Interviewer: How does a binder cover exposed hydrophobic side chains and satisfy a strand's backbone when charged residues surround both? That is the problem on plasmid stabilization system protein ParE from Bacteroidota.

The target sequence is: MEVKVLWSDTALGQLEDIYSYYKEKASPTVARKIVKKLIEVSLILESNPMVGVLEPLLKGRVYGKEYRFLVEKNYKIIYCFNANIVEVMAVFDARQNPEKLKALTD

The starting 82-residue minibinder is: DEDDEEDEKLVDEAEKLVKKFYEKEFGPELANIIVYAFSPRAEEELKEFFSKKVGPKRQERLINKFFNKGKRKLMEELDEDD

The predicted pose of the binder on its target:
């Protein structure tokens, strides 16, 4: 049984936001490292898709879905797992972009 | 096993296709990084590409080979940045 990790268009756009932010604030090298690390952390879900902490702010917001998250430094990686598919739904720096979580509830 | 060299060439072509797909939306710098962040739209592009080249069983094997190669490349680049 093989678990597949997919990134939603929303999550990819948020990676672009993170890349652009750190490219400006630090360097392209730092931005690249951060984005690659976030992708690497999500791959842990292939072997342990239930490892993430249940996200209480999203409980009951979408029928039949439990949102979980992983933390890498200041970043939350929000995902859900149904059948054999993990979908990364959002990724953001919780300190700088708290409103990104609310987008999942629309 | 027996078409390993052809399989590797097809996987390399698919990687270029997926990178160009991402470049249209995210620019070349980020596209080189997120090619390994598999998405449903990129998966559709891979399936279409391989379906034009090979039959269903080989298509499945090539898609799996693409993902395994991408994961290895991602981990290698992180190590080299240390």
């Amino acid at each position: 049984m093989e678990v597949k990790v997919l990134w939603s268009d929303t999550a990819l756009g948020q990676l672009e936001d993170i890349y652009s932010y750190y490219k400006e604030k630090a360097s392209p090298t730092v931005a690249r490292k951060i984005v690659k690390k976030l992708i690497e952390v999500s791959l842990i879900l292939e072997s342990n898709p239930m490892v993430g902490v249940l996200e209480p702010l999203l409980k009951g917001r979408v029928y039949g879905k439990e949102y979980r998250f992983l933390v890498e430094k200041n970043y939350k990686i929000i995902y859900c797992f149904n059948a054999n598919i993990v979908e990364v739904m959002a990724v953001f720096d919780a300190r700088q972009n708290p409103e990104k979580l609310k987008a999942l509830t629309d | 096993d027996e078409d390993d060299e052809e399989d590797e060439k097809l996987v390399d072509e698919a990687e270029k296709l997926v990178k160009k797909f991402y470049e249209k939306e995210f620019g070349p710098e980020l596209a080189n990084i997120i090619v390994y962040a598999f998405s449903p739209r990129a998966e559709e592009e891979l399936k279409e590409f391989f379906s034009k080249k090979v039959g269903p069983k080989r298509q499945e094997r090539l898609i799996n080979k693409f993902f395994n190669k991408g994961k290895r490349k991602l981990m290698e680049e992180l190590d080299e940045d240390d």

Designer: Every structure and binding effect here is inferred by computation, not observed. Each variant is compared with the parent, the best binder so far.

Interviewer: Binder loop residue F38 rests on target L6 and shares a backbone hydrogen bond with target W7. Is F38P a help, a hindrance, or neither?

Designer: A predicted help, so it is carried forward. P38 keeps the hydrogen bond and leaves L6, while binder E43 settles against target K4 and L6. Proline may stiffen the loop in a useful shape.

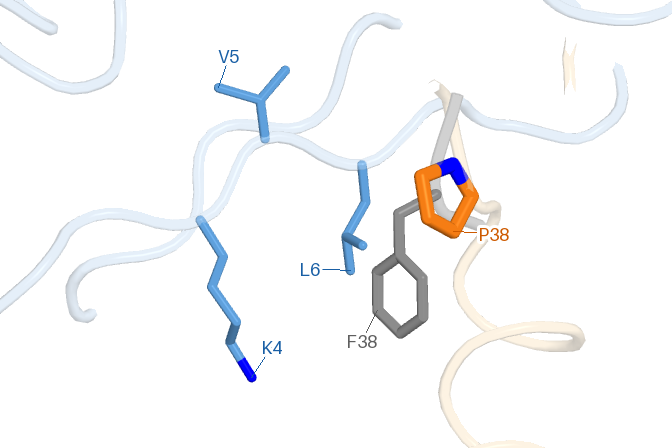
F38P, with the old side chain gray, the new one orange, and target K4, V5 and L6 blue. These views use one predicted model apiece and draw its polar contacts as dashes; the text goes by what most predictions agree on, which may be fewer bonds.

Interviewer: Binder L30, in helix 2, touches target E16 and Y19; binder F67, in helix 4, touches target K4 and L6. Is L30Q with F67M likely to hurt?

Designer: No, predicted binding stays about the same, and the parent stands. Q30 keeps both partners, while M67 has no stable contact. Those F67 contacts seem dispensable here, unless the substitutions offset each other.

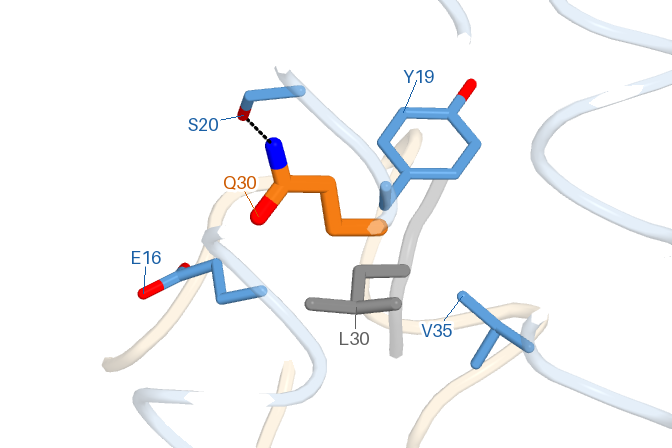
L30Q beside target E16, Y19 and V35.

Interviewer: Binder F26, in helix 1, lies against target L12 and E16, while binder M75, in helix 4, grazes target E40. Which way does binding move with F26G and M75H?

Designer: Downward in the prediction, so neither is kept. H75 hydrogen-bonds to E40, but G26 scarcely reaches E16. Lost aromatic packing and a floppier helix are plausible causes, though neither substitution is isolated.

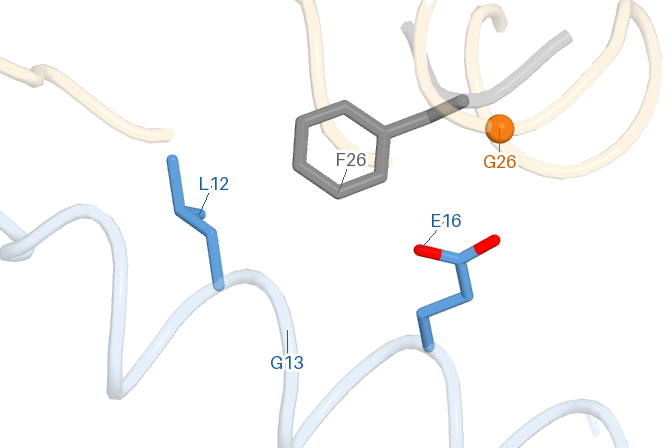
F26G beside target L12, G13 and E16.

Interviewer: Binder loop residue A37 nestles against target W7 and I39. Good or bad for binding: A37G?

Designer: Very bad, by prediction, and it is dropped. The binder can no longer be placed reliably. Removing the methyl group probably leaves a hydrophobic gap and loosens the loop.

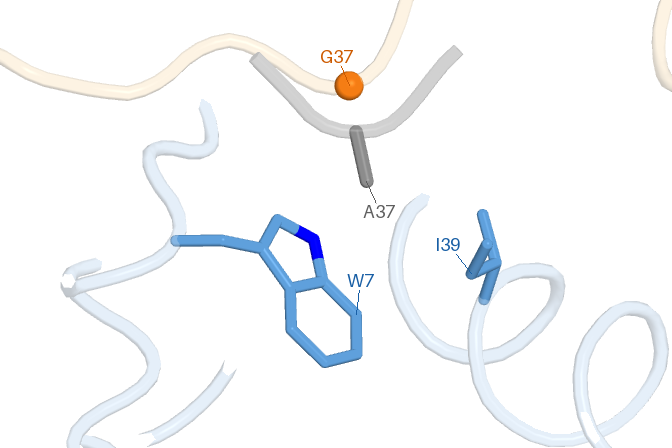
A37G beside target W7 and I39.

Interviewer: Binder Y22, in helix 1, touches target L12, and A37 still meets target W7 and I39. Does binding survive Y22F with A37Y intact?

Designer: No, it is predicted to weaken sharply, so the parent stays. No dependable bound arrangement emerges. Tyrosine may be too bulky for alanine's space, although Y22F could contribute.

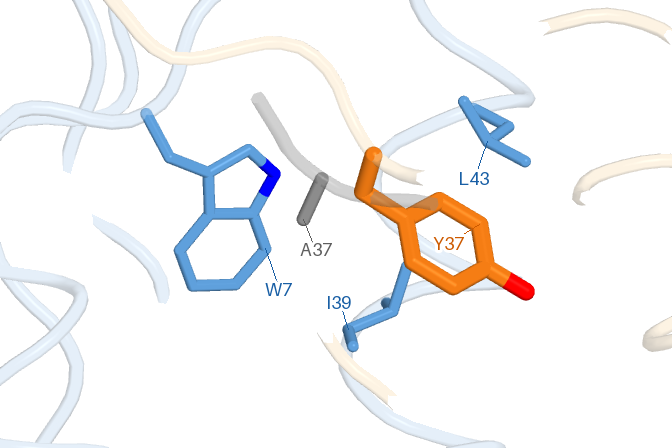
A37Y beside target W7, I39 and L43.

Interviewer: Binder E43, in helix 3, touches target K4 and L6, forming a salt bridge with the lysine. Say we introduce E43Y: gain, loss, or no real change?

Designer: A large predicted gain, making a new parent. Y43 touches both residues without the bridge. Binder N64 now hydrogen-bonds to target K4, and binder K47 no longer sits near that like charge. The ring probably covers leucine and lysine's hydrocarbon stem better than glutamate does.

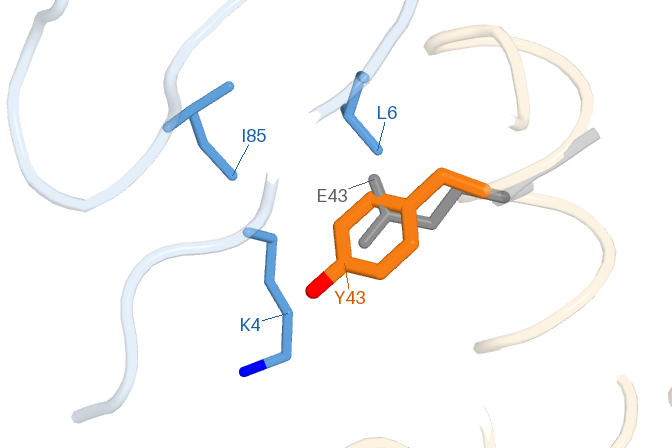
E43Y beside target K4, L6 and I85.

Interviewer: In the binder loop, A37 contacts target W7 and I39, and P38 bonds to W7's backbone. What is your verdict on A37P with P38F?

Designer: A severe predicted hindrance, so both are discarded. P37 only brushes target L6, while F38 keeps the backbone bond and takes over W7 and I39. Binder I34 loses target L12. The loop seems to shift, disturbing the neighbouring helix.

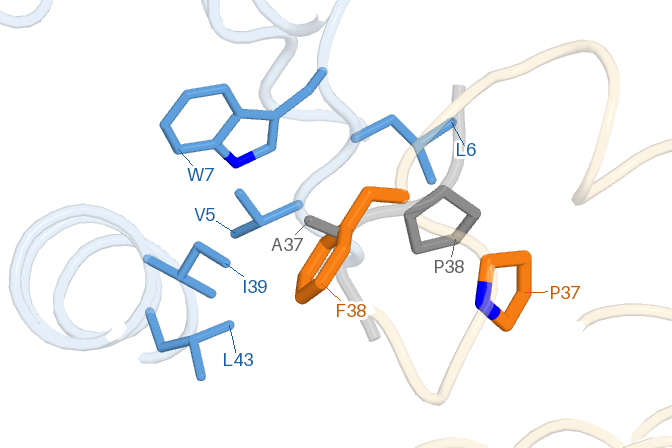
A37P and P38F beside target L6, W7 and I39.

Interviewer: Binder F67 now leans on target K4 alone. Is F67Y likely to hurt the interaction?

Designer: Yes, it is predicted to, so phenylalanine stays. Y67 keeps K4 and adds hydrogen bonds to target E46 and the backbone of target V5. Those contacts don't explain the decline; perhaps they fail to repay stripping water from the hydroxyl.

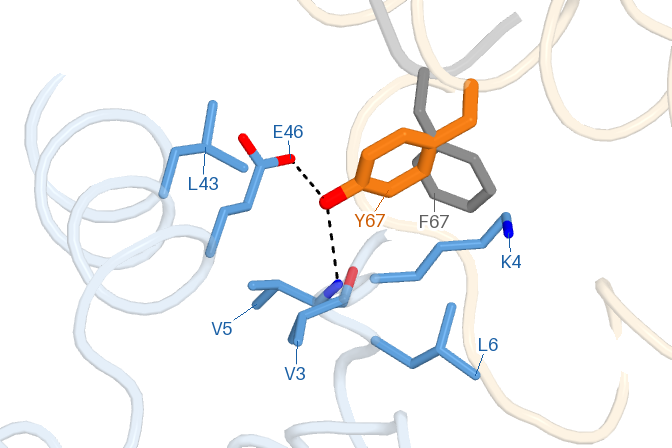
F67Y beside target K4, V5 and E46.

Interviewer: Binder N68, in helix 4, has no lasting target contact. Which direction does binding move with N68E?

Designer: Nowhere much; the prediction is flat and the parent remains. E68 sits near negatively charged target E2 and E46, and binder R41 loses its salt bridge to target D9. Water may screen these charges enough to limit the cost.

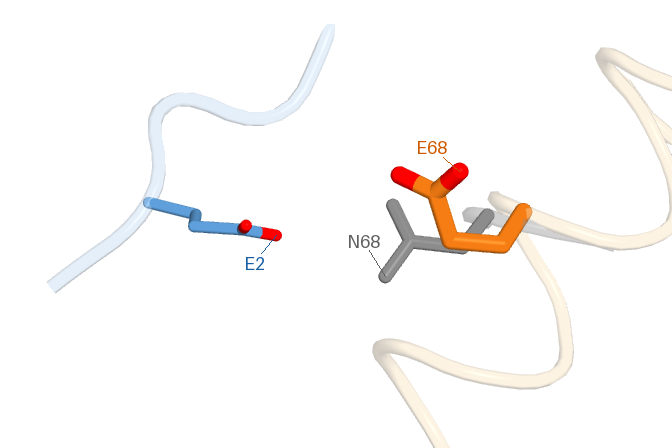
N68E beside target E2.

Interviewer: The binder's terminal D82 forms a salt bridge with target K33. Is D82Q good or bad for binding?

Designer: Good, by prediction, and it joins the parent. Q82 only skims K33, while binder F67 regains target L6. The local contacts don't explain the improvement, though a salt bridge on a mobile tail may be worth little.

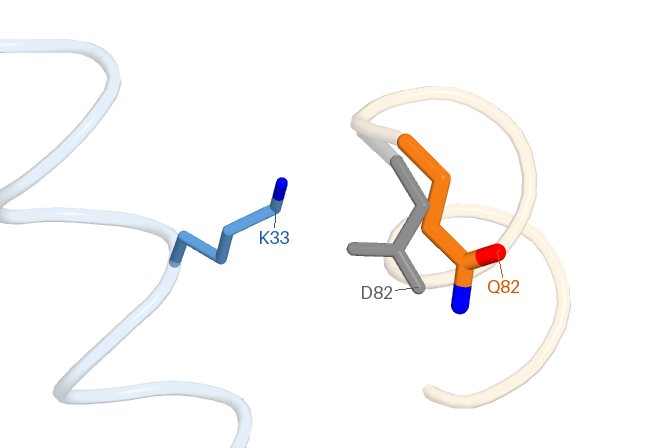
D82Q beside target K33.

Interviewer: Binder P40, in helix 3, sits against target L6. Does binding come through P40T intact?

Designer: No, modelled binding weakens, so proline stays. T40 trades the L6 contact for a hydrogen bond to target E87. That probably cannot replace proline's nonpolar packing and backbone restraint.

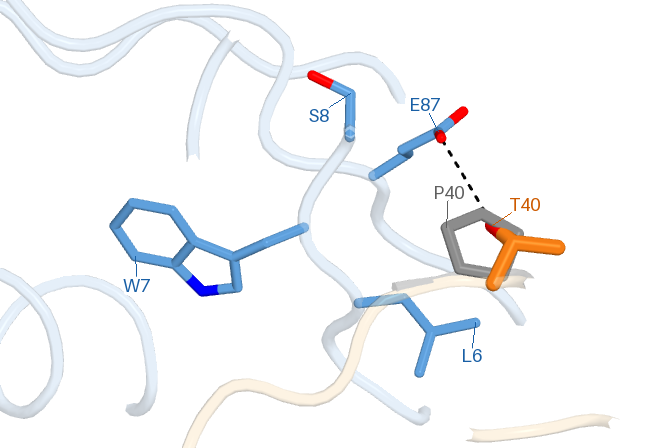
P40T beside target L6, W7 and E87.

Interviewer: Binder M75 makes only glancing contact with target E40. Say we put in M75Y: gain, loss, or no real change?

Designer: No real change is predicted, and the parent holds. Y75 hardly reaches E40 either, suggesting that the ring finds little to cover.

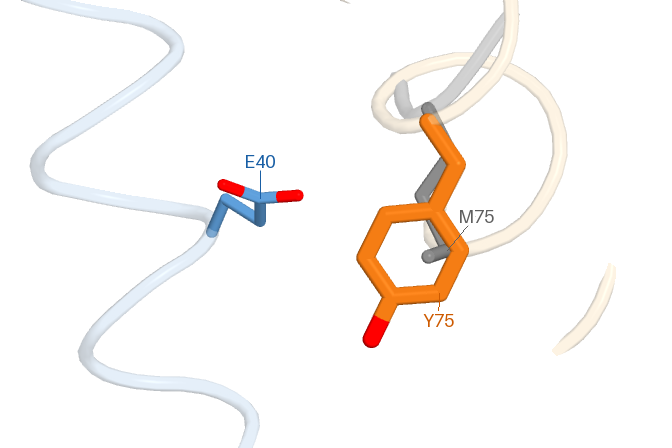
M75Y beside target E40.

Interviewer: Back at binder P40, resting on target L6, is P40K a help, a hindrance, or neither?

Designer: A major predicted hindrance, and it is set aside. K40 lies against target E87 and makes a backbone hydrogen bond with target W7, but leaves L6. As with threonine, losing proline's shape and packing seems to outweigh new polar contacts.

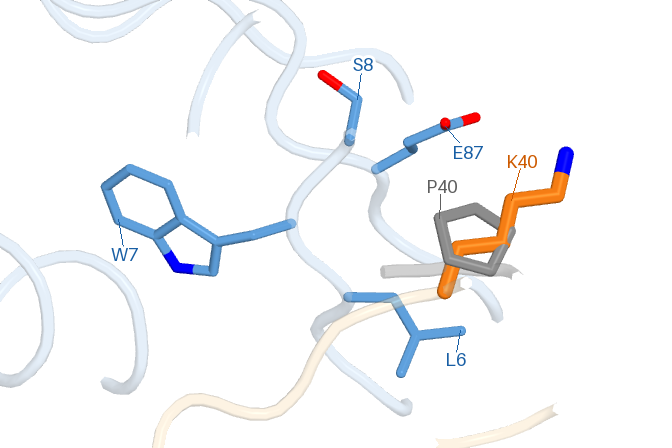
P40K beside target L6, W7 and E87.

Interviewer: Binder I34, in helix 2, touches only target L12, and binder P38 holds the backbone bond to target W7. Is I34W with P38V likely to hurt?

Designer: No, the pair is predicted to help, and this variant becomes the parent. W34 spreads across target L12, L15, E16, V35 and I39. V38 keeps the bond and adds target L6. Both plausibly bury more hydrophobic surface, so the credit cannot be divided.

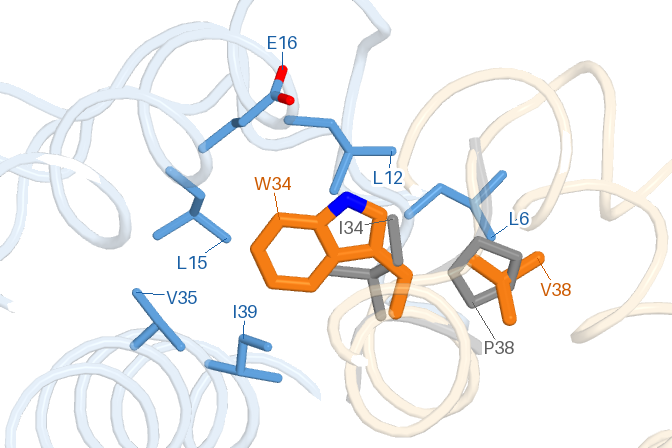
I34W and P38V beside target L6, L12, L15, V35 and I39.

Interviewer: Binder A37 meets target W7 and I39; binder L74, in helix 4, meets target K36, I39 and E40. Which way does binding go with A37E and L74I?

Designer: Downward, as computed, so neither is kept. Both new residues retain those partners, but binder V38 and P40 lose target L6. A charge in hydrophobic surroundings may displace the loop, though isoleucine's branching could also matter.

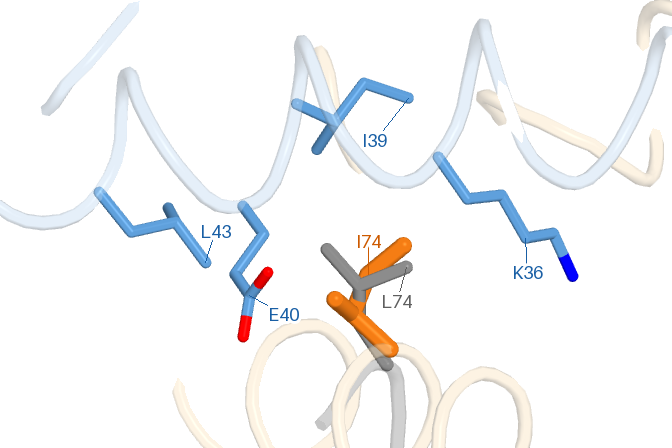
L74I beside target K36, I39 and E40.

Interviewer: Binder F26 now contacts target E16, and binder D81, in helix 4, just brushes target K33. Good or bad: F26M with D81E?

Designer: Neither, by prediction, so the parent stays. M26 touches target L12 and E81 forms a salt bridge with target K36, but helix 2 loses some packing, including binder W34 against target I39. Gains and losses may cancel.

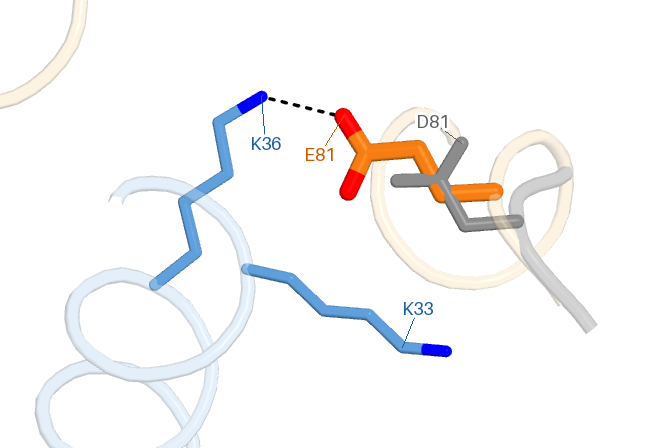
D81E beside target K33 and K36.

Interviewer: Which design comes out best overall?

Designer: The one carrying I34W, F38V, E43Y and D82Q relative to the start. It is predicted to bind far better, with a confidently modelled interface.

Its sequence is: DEDDEEDEKLVDEAEKLVKKFYEKEFGPELANIWVYAVSPRAYEELKEFFSKKVGPKRQERLINKFFNKGKRKLMEELDEDQ

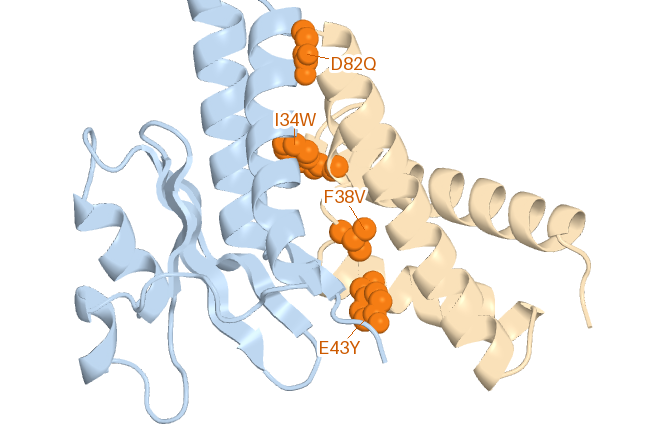
The whole final complex, with the target pale blue, the binder pale orange, and side chains differing from the start as orange spheres.

Interviewer: What does this target want from a binder?

Designer: The predictions favor nonpolar cover around target L6 and the stem of K4, with tyrosine at binder position 43 and proline at 40. In the binder loop, they favor a small alanine at 37 against target W7 and I39, and a backbone hydrogen bond from 38 to W7. Valine at 38 does well together with tryptophan at 34, which spans the hydrophobic face of the target's helices.

They disfavor glycine at 37 and threonine or lysine at 40. Paired substitutions also caution, less directly, against bulk, charge or proline at 37 and glycine at 26. At 67, they prefer phenylalanine to tyrosine. Overall, they favor snug packing over extra hydrogen bonds or peripheral salt bridges.